# Mutating a minibinder against a DinB-like protein

The target was the DinB-like domain-containing protein from Candidatus Rokubacteria bacterium.

Target sequence: MDAAQFFMLRYEPLHATMTDRLVGDLSDAQLRARPHGQNSIAWLLWHVARAEDIGINRFAMDGREVFDEGGWATRLVTGRREVGTAMTSDEVSDLTTRVSLPALRAYWGAVGQRTVDIIRAYDATEWDKVVDPGRIHRVVRDEGGFGPHVNTQGVESYYAGMTRGWAFAQLALTHTWGHFFEGNVVRSLLGCP

Starting binder: MRRYNIDKELLKKVLKRVEENVEEMIEEIYENVPEEDREDVREFLEGILEFVFDRKEKGERIE

Predicted complex (target, then binder):
């Protein structure tokens, strides 16, 4: 089993589960709810989608984000583009209130389709190569892609030496699973199965 | 610094409920993989779950 097949075996079910089990048939009110100040499920979906889009398309590919190619800044109506790392509670609430939920679901789908397309076409010899630190510096520091409150040097250091395969695994699998579990805590607080 | 204002006893109950459902979730999500591969996935995901629970119990954000 090659690296792309191994990744896809884990990624496609995870992406579907985020759609079908985390978001599911929850009402708009449930998606925006912040029980006990937790992150809303809407915010969690924004956060994982933005992180994956950057990880795949900016770090591994040095290309354009789905966010930019699809005009999602206009369609999502948040007035934001950052991943949302270190957002204050008020900023989480503001994003949660503003985001278009139909557009957010569509953006998540578009990101998922791009990730599948990239992984299936990705040169097998590139998986073990280190991500050019210039890509990380540009996104994190020059563009503020993670947000205004992050320790940018700390984020750059965290990703220093990261391979393309690690970027795929961390930003499209591990990170998404973490927030899936966080989202299940939120669902349980809301009384949802 | 604590980010969330949840009662600790309620949090413990919620985390226990999520934990109790994890094995069933993994089996449902990855039902088409061999049992050996599902055990590897389960161990990996349980590590992530433990990290998430630790952050929540400390009132810390998950990045």
């Amino acid at each position: 089993m090659d690296a792309a097949q191994f990744f896809m075996l884990r990624y496609e079910p995870l992406h579907a589960t985020m759609t079908d089990r985390l978001v599911g048939d929850l009402s708009d009110a449930q998606l925006r709810a912040r029980p006990h100040g937790q992150n809303s499920i809407a915010w969690l979906l924004w956060h994982v989608a933005r992180a994956e889009d950057i990880g795949i398309n900016r770090f591994a590919m040095d290309g354009r984000e789905v966010f930019d190619e699809g005009g999602w800044a206009t369609r999502l109506v948040t007035g934001r583009r950052e991943v949302g790392t270190a957002m204050t509670s008020d900023e989480v609430s503001d994003l949660t209130t503003r985001v278009s939920l139909p557009a957010l679901r569509a953006y998540w789908g578009a990101v998922g389709q791009r990730t599948v397309d990239i992984i299936r076409a990705y040169d097998a010899t590139e998986w073990d190569k280190v991500v050019d630190p210039g890509r990380i510096h540009r996104v994190v520091r020059d563009e503020g892609g993670f947000g205004p409150h992050v320790n940018t040097q700390g984020v750059e250091s965290y990703y220093a030496g990261m391979t393309r395969g690690w970027a795929f695994a961390q930003l499209a699998l591990t990170h998404t699973w973490g927030h899936f579990f966080e989202g299940n805590v939120v669902r349980s607080l809301l009384g949802c199965p | 610094m604590r980010r969330y204002n949840i009662d600790k006893e309620l949090l413990k109950k919620v985390l226990k409920r999520v934990e109790e459902n994890v094995e069933e979730m993994i089996e449902e999500i990855y039902e088409n993989v061999p049992e050996e591969d599902r055990e590897d996935v389960r161990e990996f995901l349980e590590g992530i779950l433990e990290f998430v629970f630790d952050r929540k119990e400390k009132g810390e954000r998950i990045e």

All structures and effects on binding came from computational prediction, not measurement.

## Variant 1

Mutating binder Val22 to Tyr, Phe44 to Gln and Arg61 to Val was predicted to be severely damaging. The original residues had touched target Phe181, Thr174 and Ala86, respectively. The variant could not be placed reliably, leaving the cause unclear, and the starting design remained the baseline.

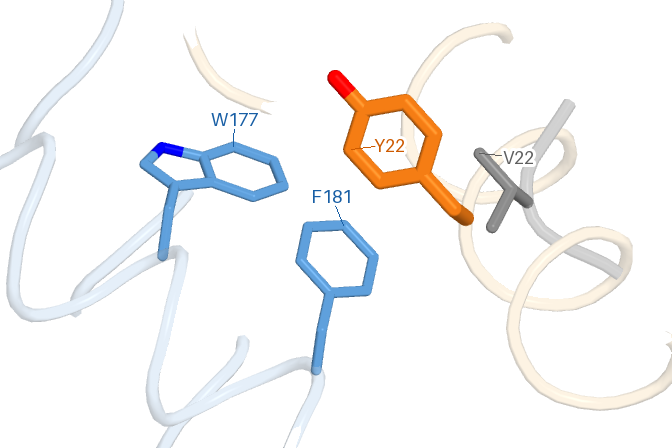
Val22 to Tyr near target Trp177 and Phe181, with the old side chain gray, the new one orange and target residues blue. Only one of the repeated predictions is pictured each time, with dashes for its possible hydrogen bonds; the text goes by what most predictions agree on, which may be fewer bonds.

## Variant 2

Asn5 to Asp, Val22 to Gln and Lys56 to Tyr were together predicted to be advantageous. In the binder's second helix, Tyr56 kept lysine's hydrogen bond to target Gln38 and traded a salt bridge with Glu182 for packing against Val185, a surface that may suit an aromatic ring. Asp5 gained a backbone hydrogen bond with target His36, while Gln22 still lay against target Phe181. No mutation could be credited alone, and all three entered the baseline.

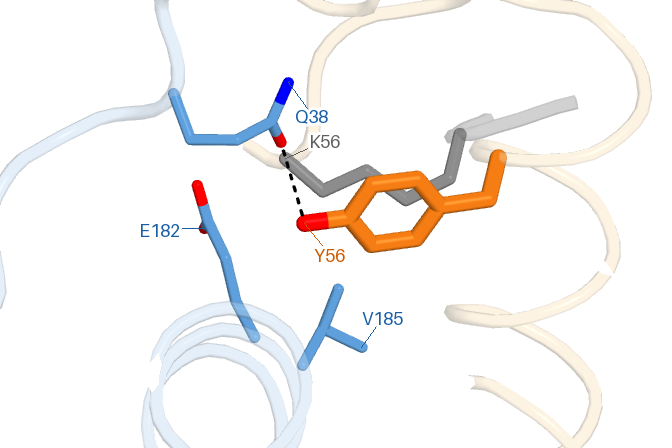
Lys56 to Tyr beside target Gln38, Glu182 and Val185.

## Variant 3

The prediction for Asp37 to Met with Val52 to Tyr was strongly damaging. Val52 had rested against target Gly178 and Phe181, but tyrosine kept only the glycine contact, perhaps because its ring was too large for such a close approach. Binder position 37 switched from target Leu9 to Met1.

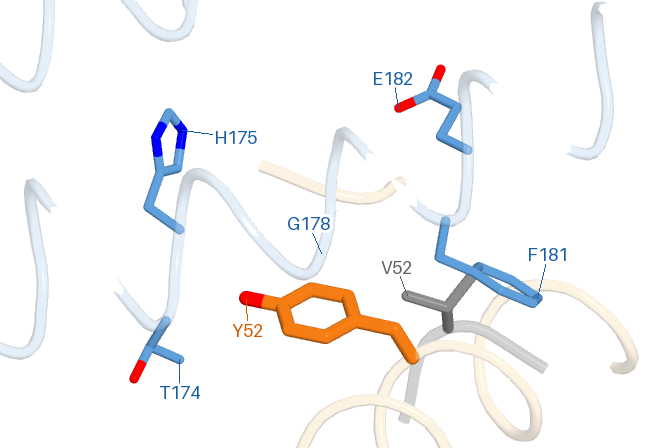
Val52 to Tyr near target Gly178, Phe181 and Glu182.

## Variant 4

Arg3 to Asn and Asp5 to Pro were predicted to be tolerated, with no gain to carry forward. In the binder's opening loop, proline, which lacks an amide hydrogen, lost the backbone bond to target His36. New hydrogen bonds from binder Tyr4 to target Gln38 and Ser89 may have compensated.

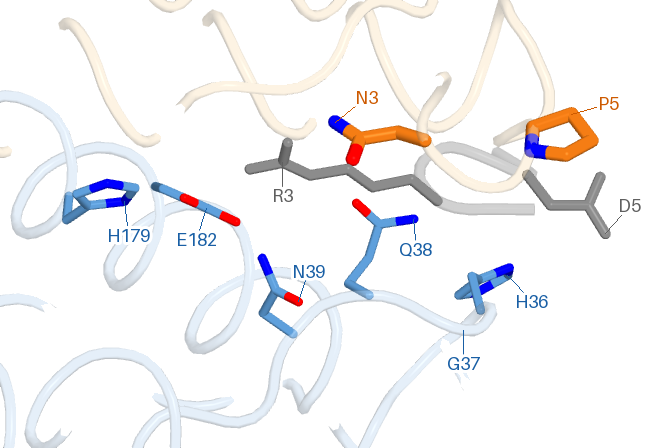
Arg3 to Asn and Asp5 to Pro near target His36, Gln38 and Asn39.

## Variant 5

Changing Leu10 to Ser and Met25 to Val was predicted to be damaging. Both shortened side chains in the binder's first helix. Ser10 lost leucine's packing against target His36 and Leu189, while Val25 touched target Phe180 and Arg21 but no longer reached Trp177. Reduced hydrophobic burial was a plausible cause.

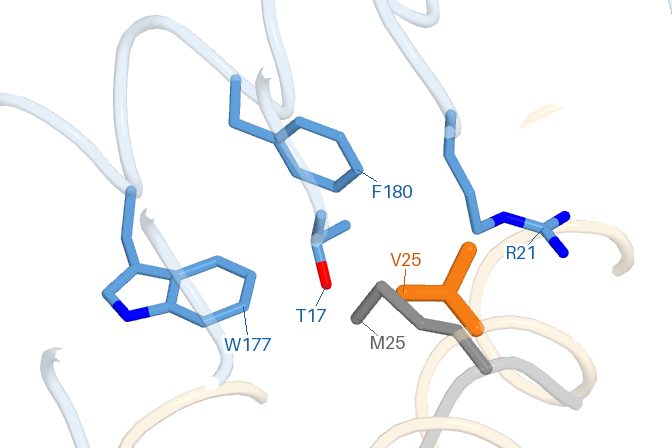
Met25 to Val among target Thr17, Arg21, Trp177 and Phe180.

## Variant 6

A severely damaging effect was predicted for Phe44 to Leu with Leu49 to Gly. Leu44 gave up the ring's contacts with target Arg10, Leu173 and Trp177, and Gly49 scarcely reached target Phe181. Glycine's flexibility may also have destabilized the binder's second helix.

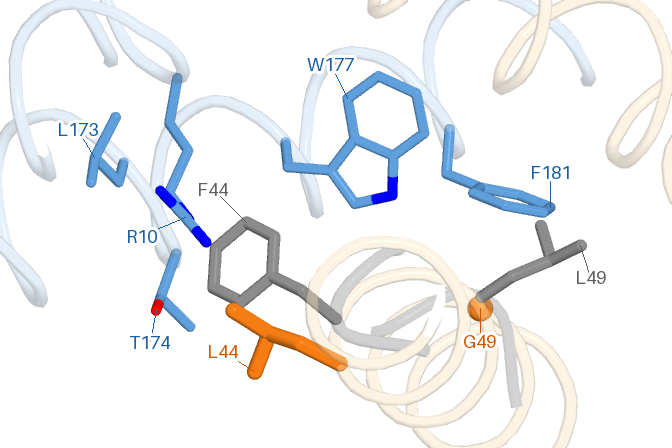
Phe44 to Leu and Leu49 to Gly near target Arg10, Leu173, Trp177 and Phe181.

## Variant 7

Leu15 to Pro, Arg17 to Ser and Tyr56 to Arg were predicted to be highly damaging. No dependable arrangement of the complex emerged. Proline could have disrupted the binder's first helix, although replacing Tyr56, which had engaged target Gln38 and Val185, could also have mattered.

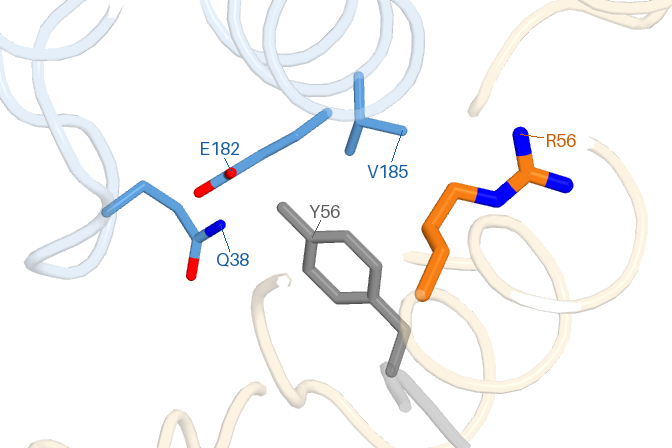
Tyr56 to Arg beside target Gln38, Glu182 and Val185.

## Variant 8

Combining Arg3 to Ser, Val14 to Gln and Ile62 to Tyr was predicted to be very damaging. Gln14 formed a hydrogen bond with target Ser188 but left Val185. In the binder's tail, Tyr62 bonded to the backbone of target Thr174 and His175 but left Glu182. Ser3 made no lasting contact. The new bonds, which carry a desolvation cost, apparently failed to repay the lost packing.

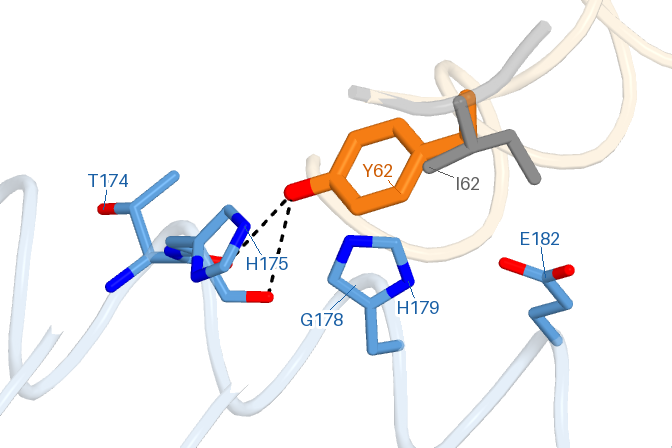
Ile62 to Tyr near target Thr174, His175, His179 and Glu182.

## Variant 9

Arg3 to Glu, Glu28 to Arg and Ile62 to Leu were tolerated in the prediction, and the baseline stood. Arg28 replaced a salt bridge to target Arg21 with neighboring positive charges, suggesting that the bridge was dispensable. Leu62 kept target Glu182 but lost His179, and Glu3 had no stable partner.

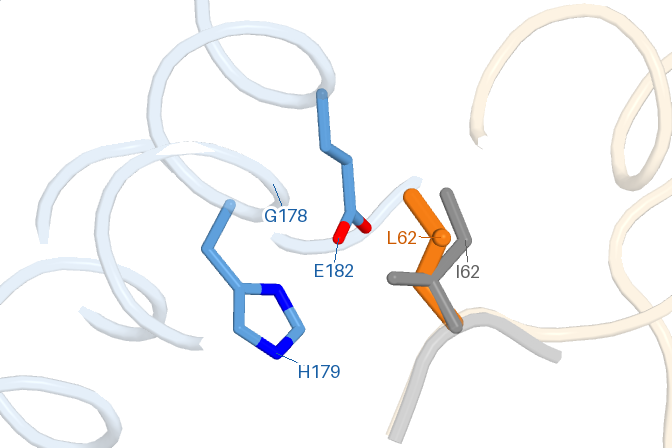
Ile62 to Leu beside target Gly178, His179 and Glu182.

## Variant 10

Leu45 to Met with Arg61 to Val was predicted to be damaging. Met45 still met target Trp177, whereas Val61 lost arginine's packing against target Ala86 and its hydrogen bond to the Met87 backbone. Either that loss or a poorer fit of the flexible methionine could have been responsible.

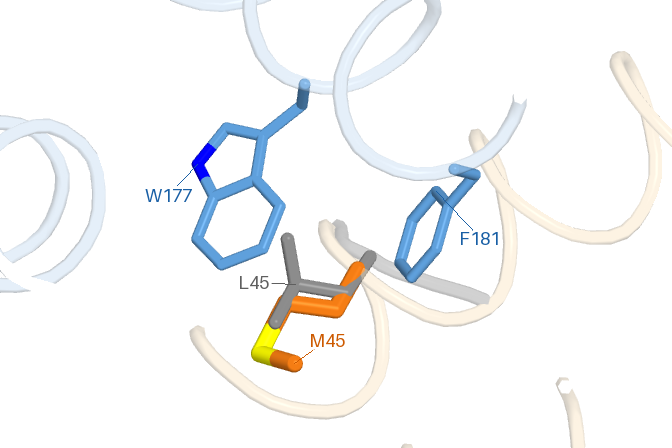
Leu45 to Met near target Trp177 and Phe181.

## Variant 11

The mutations Asp37 to Glu, Ile62 to Val and Glu63 to Thr were predicted to be neutral and were not retained. The longer Glu37 reached target Met1 as well as Leu9, and Val62 preserved packing against target His179 and Glu182. Thr63 lost hydrogen bonds to target His47, Ala86 and His175 at no evident net cost.

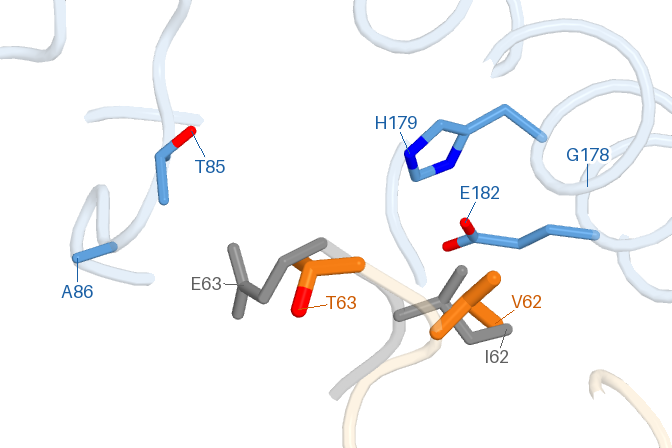
Glu63 to Thr and Ile62 to Val near target Ala86, His179 and Glu182.

## Variant 12

Arg2 to Lys, Glu28 to Phe and Tyr56 to Ser were predicted to be severely damaging. Without a trustworthy model of the complex, new contacts could not explain why. Binder Arg2 had lacked a steady partner and position 28 had accepted arginine, so losing the Tyr56 ring was a reasonable but unproven suspect.

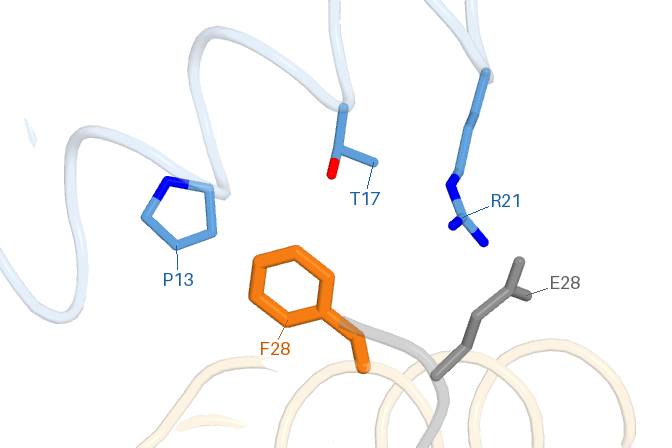
Glu28 to Phe, overlaid on the baseline's pose, near target Pro13, Thr17 and Arg21.

## Variant 13

For Tyr30 to Val with Glu63 to Thr, the predicted effect was advantageous, and both joined the baseline. Val30 gave up contacts with target Leu9 and Pro13, and Thr63 kept only a backbone hydrogen bond to target His175. These losses did not explain the gain, which may have arisen along the binder's first helix: Arg17 bonded to target Ser188, Gln22 met target Asn184, and Met25 reached target Phe181.

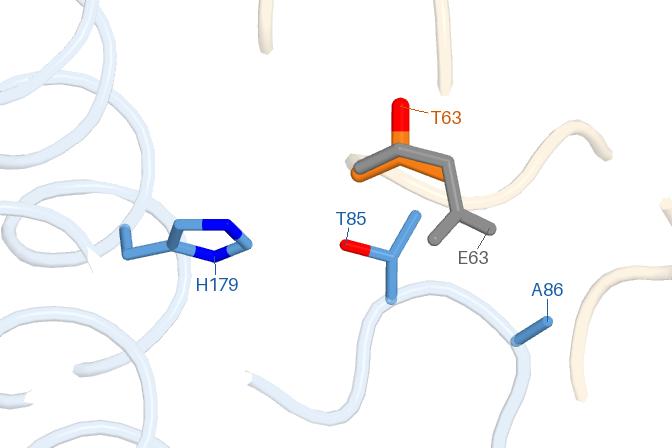
Glu63 to Thr beside target Thr85, Ala86 and His179.

## Variant 14

Asp37 to Glu and Ile62 to Val were predicted to be tolerated, leaving the baseline unchanged. Glu37 again added target Met1, and Val62 held target His179 and Glu182. This sequence differed from variant 11 only by Val30 yet matched a better baseline, suggesting that Val30 had contributed to the preceding gain.

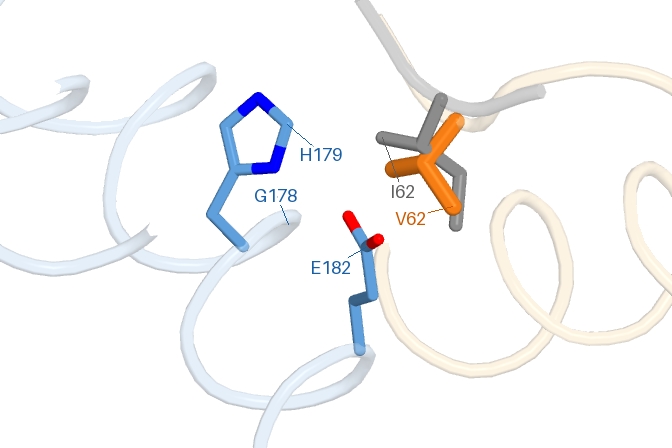
Ile62 to Val beside target Gly178, His179 and Glu182.

## Variant 15

Mutating Arg17 to Thr and Arg61 to Glu was predicted to be strongly damaging. The short threonine lost arginine's hydrogen bonds to the side chain and backbone of target Ser188. Binder position 61 had no persistent contact before or after, which pointed toward Arg17, although the charge reversal could also have contributed.

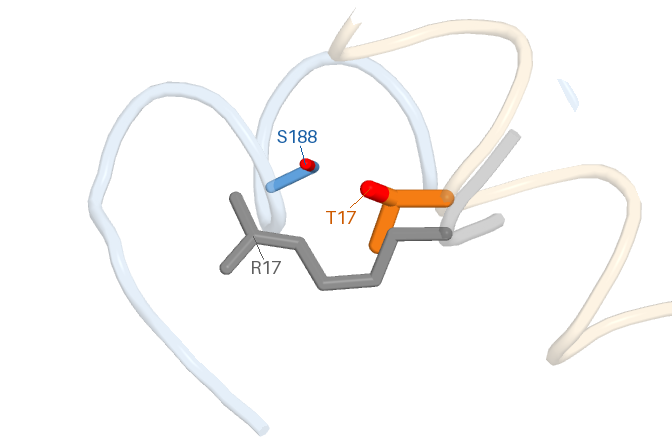
Arg17 to Thr beside target Ser188.

## The resulting design and the target's preferences

Variant 13 was the best design, predicted to be far better than the start. It carried Asn5 to Asp, Val22 to Gln, Tyr30 to Val, Lys56 to Tyr and Glu63 to Thr.

Final binder: MRRYDIDKELLKKVLKRVEENQEEMIEEIVENVPEEDREDVREFLEGILEFVFDRYEKGERIT

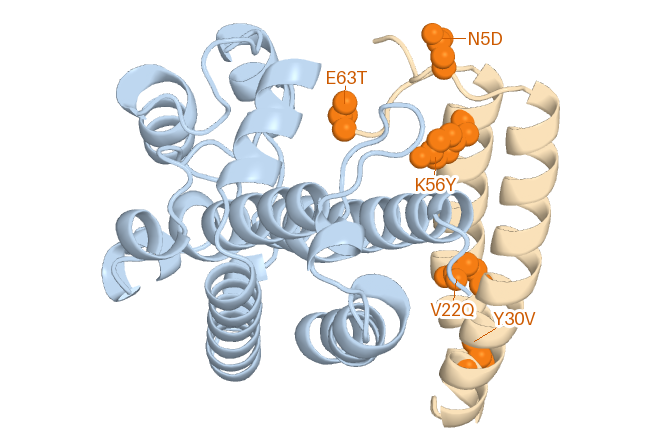
The final complex, with the target pale blue, the binder pale orange and side chains that differ from the start as orange spheres.

The predictions favored hydrophobic coverage of target Trp177 and Phe181 by binder Met25, Phe44, Leu45, Ile48 and Leu49, with a compact Val52 against target Gly178. Aliphatic residues at binder positions 6, 10 and 14 covered target Leu189. Around this core, the preferred design placed Tyr56 against target Gln38 and Val185, Gln22 against target Phe181 and Asn184, and a long hydrogen bond donor, Arg17, at target Ser188. Valine appeared preferable to tyrosine at binder position 30, while position 62 accepted isoleucine, leucine or valine.

Because mutations came in groups, each individual warning remained tentative. The predictions disfavored combinations that shrank the binder's hydrophobic anchors, put tyrosine at positions 22, 52 or 62, introduced proline or glycine into a helix, or replaced Arg17 or Tyr56.